Side-chain changes in a minibinder against tryptophan 2,3-dioxygenase

The target is a tryptophan 2,3-dioxygenase from Gammaproteobacteria, possibly a single domain of it. The site is mostly helical and includes an aromatic patch around Y25 and W37, an acidic stretch from D237 to E246, and a helix face running from Y303 to S319.

Target sequence: MDDFISDKKINEFRDLVNSNSGFVYQTYKNKDGKNLWNLICSCMDWLTVATRHLSKAEDLDSNIDIRVMQTFSLISSIDIIFESINQLHRVFVNHKTLPFEGESSCFDNRLFTEEDDNSYFKSIRACFGAHPVNLKHSNTKRFASWPFDSHFESSELTVHLYSNKIGETDLVMHLKYSELLSFLKCRYEYLDVISEKIELAYSEFKDALSKQPIEQKEDPLEQLNILKNESKFRLNDDYYNSIIDELIMIFEAPPLDHSIENLANNYRASLVPLITEIRENLQAMNISDLENNFLLEPSSELYKTLSYEIGKFYSWLLSNRYDPLANYYIERFNKSSNSKYKFSIEDSESSLLLKLKLMLIDQDI

Starting binder, 79 residues: DDDDDFYYYYNFLRNYFRSPKNRGRSFFFILRFLLKHVDREKLLAHRFYFDRFISLLRDYFQRYHGDDDFFLLYLILFD

All structures and binding changes here are computed predictions, not observations. Each trial alters the reference, the best design so far, and changes are carried forward only when the variant replaces it. Changes always refer to binder residues.

In trial 1, if L35→I, R40→I and L72→S are made, the binder is predicted to bind worse. In the reference, L35 in helix 2 lies against target Y314 and S315, R40 in helix 3 hydrogen-bonds to target S315, and L72 in helix 5 meets target Y308. Isoleucine cannot supply that bond and serine offers little nonpolar surface, but the variant has no reliable pose to confirm either explanation.

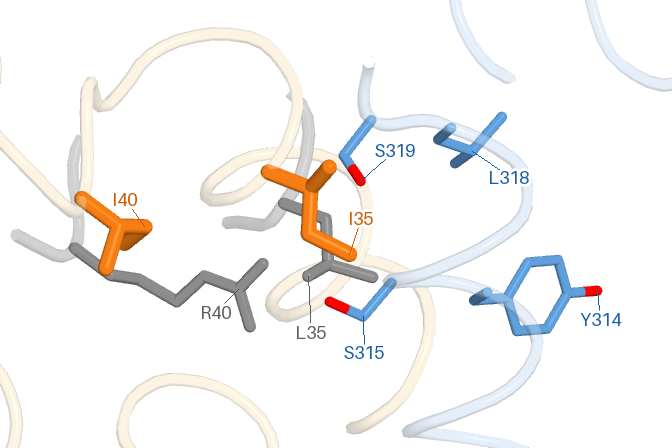
L35→I and R40→I near target Y314, S315 and S319, with old side chains gray, new ones orange and target residues blue. These views use one predicted model apiece and draw its polar contacts as dashes; the description keeps to bonds found in a majority of the models.

In trial 2, predicted affinity after Y8→L, R25→Y and R32→H is greatly reduced. The changes remove the hydroxyl of Y8, a helix 1 residue hydrogen-bonded to target N38, and the charge that pairs loop residue R25 with target D289. They also shorten the helix 2 side chain resting on target Y314. The variant's placement is uncertain, and no single change can be blamed.

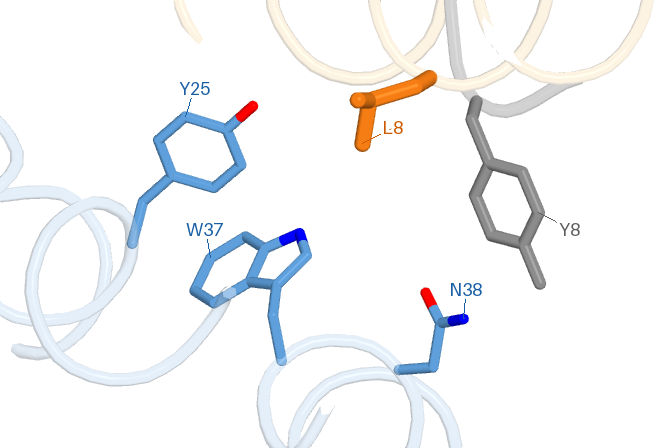
Y8→L near target Y25, W37 and N38, with the variant laid onto the earlier design's pose.

In trial 3, if the binder takes on K21→Y, F29→W and R40→S, its modelled engagement is impaired. Loop position 21 trades a salt bridge with target D237 for packing on target S19. In helix 2, W29 keeps target Y239 but loses S242, while S40 no longer holds target S315. New contacts elsewhere, including binder N15 with target R14 and N18, apparently fail to compensate.

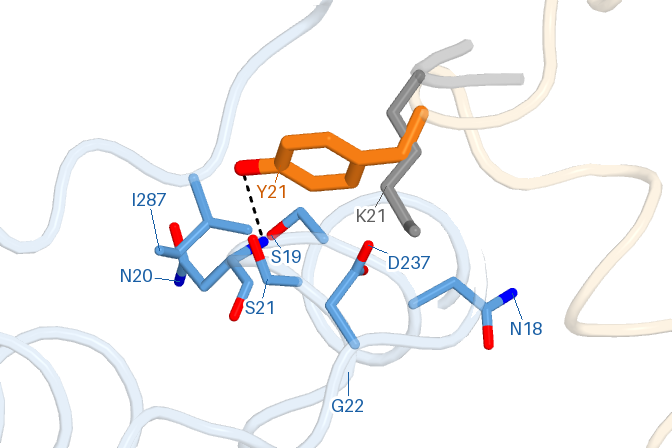
K21→Y near target S19, D237 and I287.

In trial 4, with R32→M and L35→W, the binder is expected to bind far worse. Both original residues pack against target Y314. Methionine removes a charge near the acidic stretch, and tryptophan may be too bulky for the leucine's space, although no dependable pose emerges to show this.

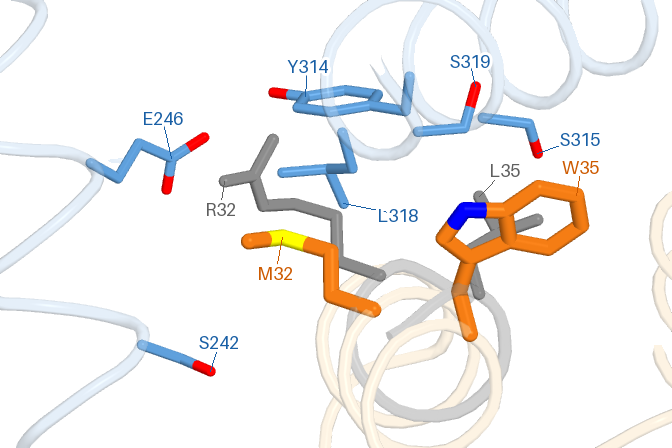
L35→W and R32→M near target E246, Y314 and S315.

In trial 5, computed affinity after N15→Y and I76→Y falls sharply. N15 in helix 1 only grazes target N18 and W37, whereas I76 in helix 5 sits against target Y308 and G311 and bonds to K312 through the backbone. A large ring may not fit so close to the target helix, but the variant cannot be placed with confidence.

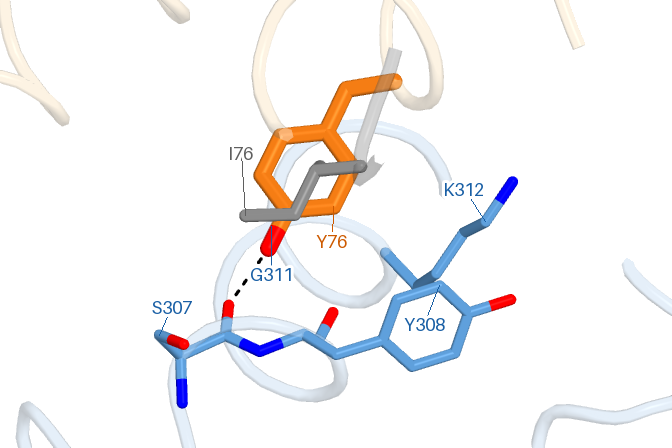
I76→Y near target Y308, G311 and K312.

In trial 6, if the binder takes on D5→E and R32→K, its predicted engagement is enhanced. Position 5 in helix 1 has no stable target contact either way. K32 keeps the arginine's packing on target Y314, adds L318 and forms a salt bridge with E246. That charge pairing is a plausible source of the gain, though it is not tested alone. This variant becomes the reference.

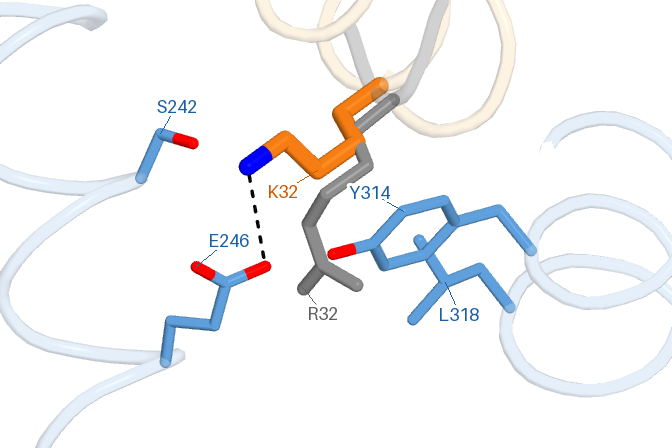
R32→K near target E246, Y314 and L318.

In trial 7, if R25→V and L72→E are made, the binder is predicted to bind far worse. The short, neutral valine loses both target Y239 and the salt bridge with D289. E72 still lies on target Y308 and adds hydrogen bonds to S307 and the Y308 backbone. However, the pose shifts, and binder Y7 and N11 lose their packing on target N38 and C41.

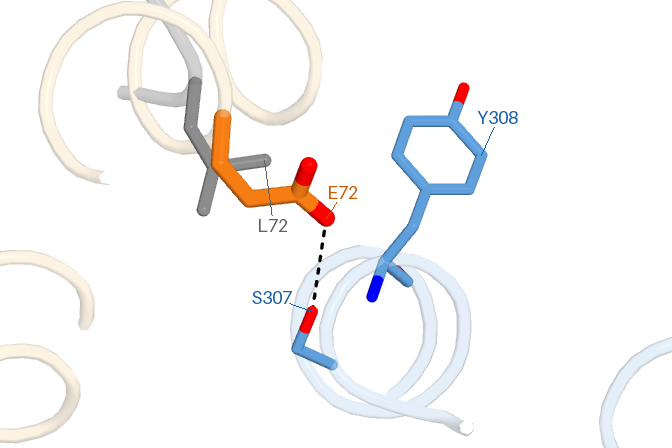
L72→E near target S307 and Y308.

In trial 8, modelled affinity after R40→Q and I76→Y is much reduced. R40 now hydrogen-bonds to target S315 and S319, which the shorter glutamine may not reach. As in trial 5, tyrosine at 76 comes with an unresolved pose, suggesting a poor fit against target G311 without proving it.

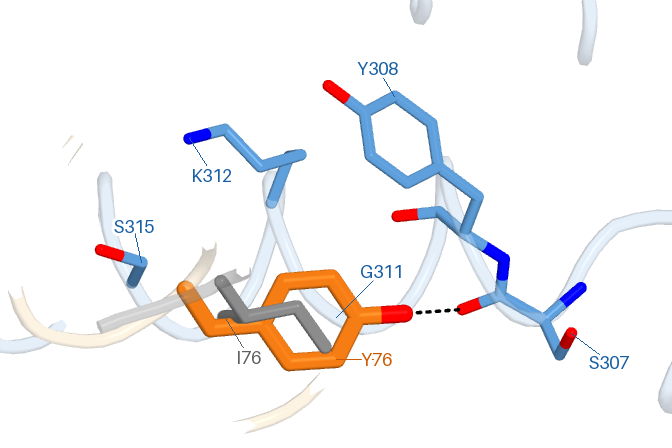
I76→Y near target Y308, G311 and K312.

In trial 9, with F29→Q and K36→R, the binder's engagement is expected to strengthen. Q29 gives up packing on target D238 and S242 but retains Y239. Further along helix 2, K36 only brushes target N241 and D245, whereas R36 forms salt bridges with D238 and D245 and lies against S242. Its broad charged group appears to suit this acidic surface, even though binder S26 loses its hydrogen bond to target E297. Both changes enter the reference.

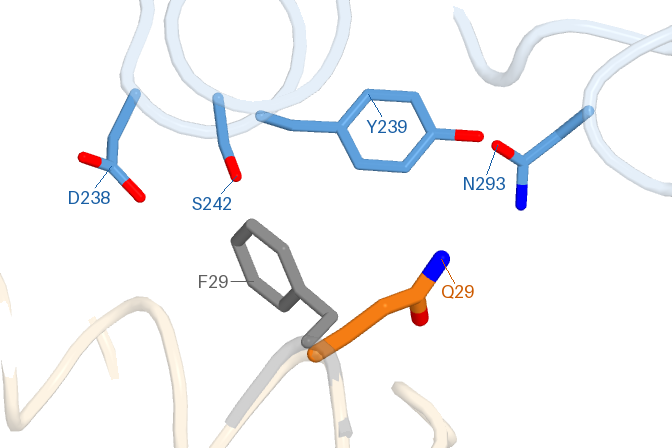
F29→Q near target D238, Y239 and S242.

In trial 10, if R36→N and I76→P are made, predicted binding is far worse. Neutral asparagine cannot maintain the salt bridges to target D238 and D245. Proline may distort helix 5 where its backbone bonds to target K312. Both explanations are inferences, since the pose is unreliable.

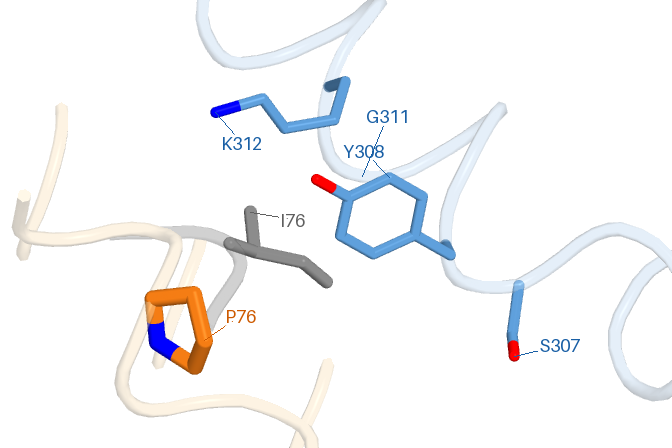
I76→P near target Y308, G311 and K312, with the variant laid onto the earlier design's pose.

In trial 11, computed affinity after R25→H and L35→I drops steeply. I35 preserves the leucine's contacts with target Y314, S315 and L318. H25 packs against and hydrogen-bonds to target Y239 but loses the D289 salt bridge, and binder R14 separates from target D45. The lost charge pairs are the likelier cause, though a cost from isoleucine cannot be excluded.

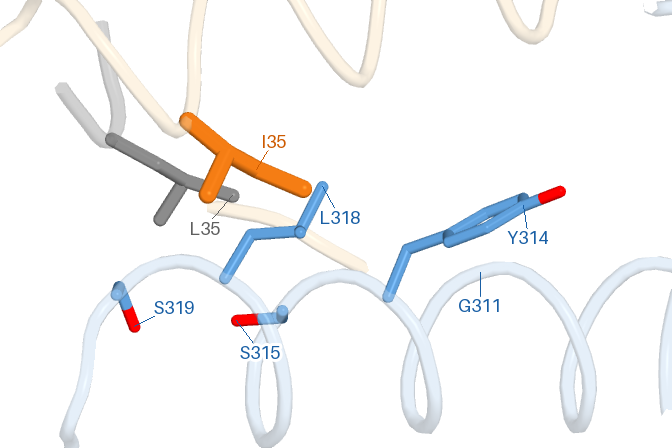
L35→I near target Y314, S315 and L318.

In trial 12, if the binder takes on R25→Q and F28→T, its modelled engagement is severely impaired. Q25 keeps target Y239 but not D289. In helix 2, the F28 ring covers target Y303, S307 and I310, while the smaller threonine hydrogen-bonds to Y303 and touches Y314. These contacts seem a poor substitute, and helix 1 also loses contacts with target W37, C41 and D45.

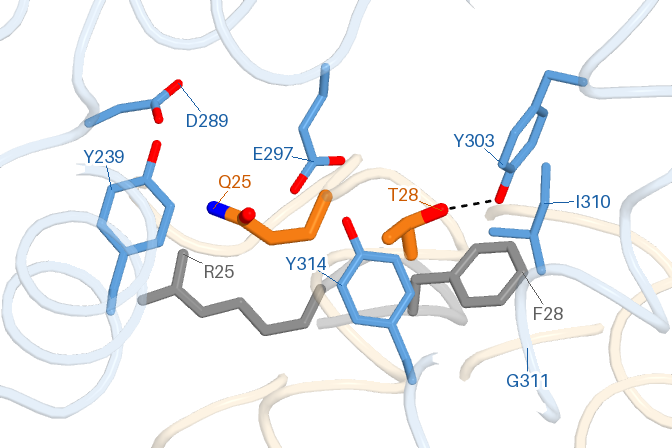
F28→T and R25→Q near target Y239, D289, Y303 and I310.

In trial 13, with K32→H and E41→Q, the binder is predicted to bind much worse. Position 41 in helix 3 has no lasting target contact in either design. K32 by now pairs with target E246 and E297, whereas the shorter, largely neutral histidine retains only packing on Y314. The lost salt bridges probably account for the decline.

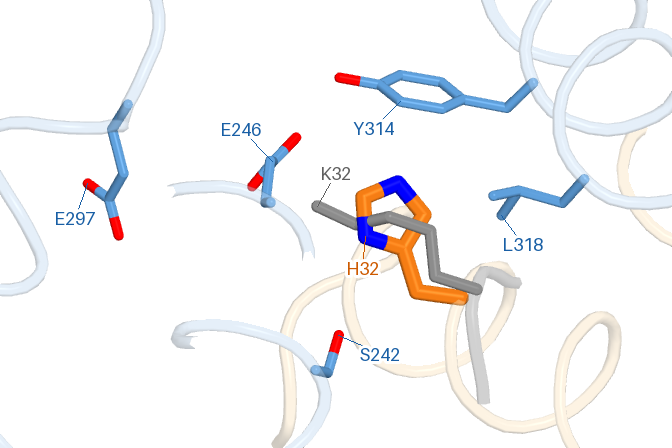
K32→H near target E246, E297 and Y314.

In trial 14, expected affinity after Y8→F, N15→A and H37→N is improved. F8 gives up a hydrogen bond to target Y25 but packs more widely, against Y25, K29, N35, W37 and N38, with a backbone hydrogen bond to N38. Without the hydroxyl, the ring may settle more closely into this patch. A15 still touches target W37, and N37 in helix 2 keeps the hydrogen bond to target D238. The changes join the reference together, so their individual shares are unknown.

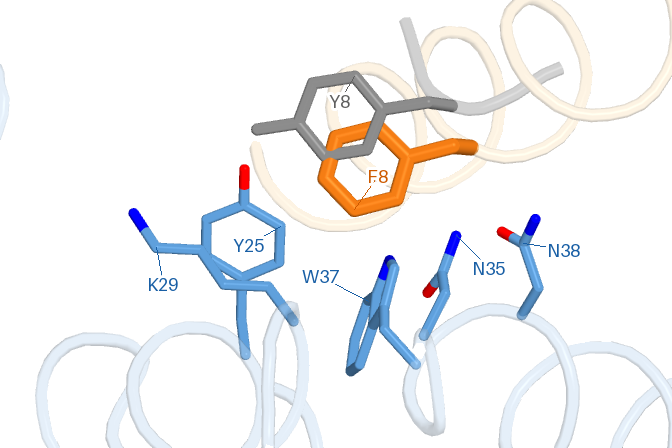
Y8→F near target Y25, K29, W37 and N38.

In trial 15, if the binder takes on K21→R, R25→L and N37→R, its predicted engagement is greatly weakened. R21 keeps a hydrogen bond to the backbone of target I287 but loses the D237 salt bridge, and L25 leaves target Y239 and D289. R37 gains a salt bridge with target D238, evidently too little to offset these losses and the loosening of binder Y7 from target N38 and S42.

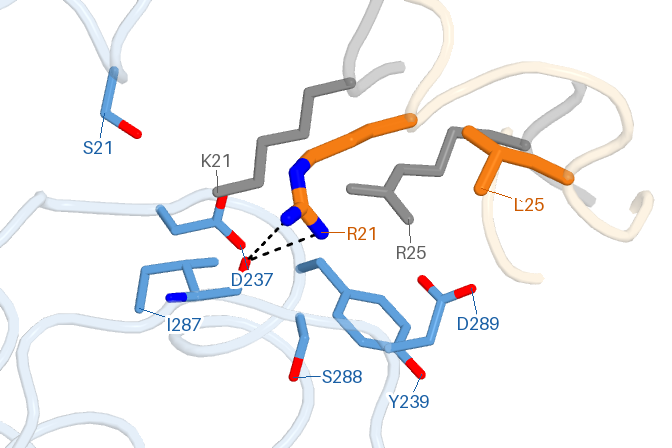
K21→R and R25→L near target D237, Y239, I287 and D289.

The best design overall is that of trial 14, carrying D5→E, Y8→F, N15→A, F29→Q, R32→K, K36→R and H37→N. Its interface is modelled with confidence, and it is predicted to bind far better than the start.

Final binder: DDDDEFYFYYNFLRAYFRSPKNRGRSFFQILKFLLRNVDREKLLAHRFYFDRFISLLRDYFQRYHGDDDFFLLYLILFD

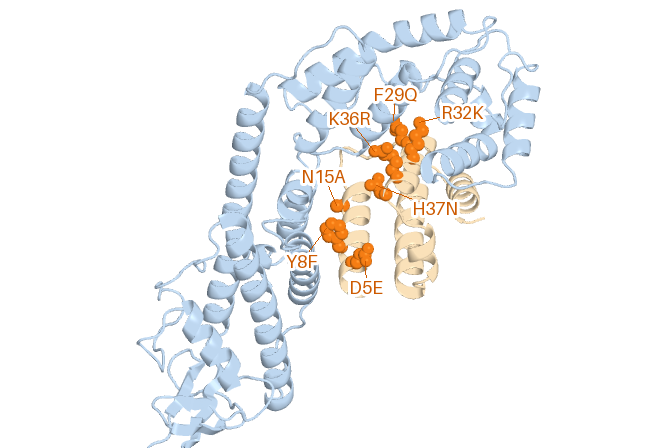
The final complex, with the target pale blue, the binder pale orange and side chains that differ from the start as orange spheres.

The predictions favor positive side chains matched to the target's acids: binder K21 to D237, R25 to D289, K32 to E246 and E297, and R36 to D238 and D245. They also favor nonpolar packing, with binder F8 beside target Y25 and W37, F28 on Y303 and I310, L35 on Y314 and L318, and L72 and I76 on Y308. Binder R40 supplies a long hydrogen-bond donor for target S315.

The modelled results argue against neutral residues at binder positions 25, 32 and 36, replacing K21 or R40, shrinking F28, polar residues at 72, tryptophan at 35, and tyrosine or proline at 76. Because every trial combines changes, these preferences are inferred, with the most repeated support for keeping R25.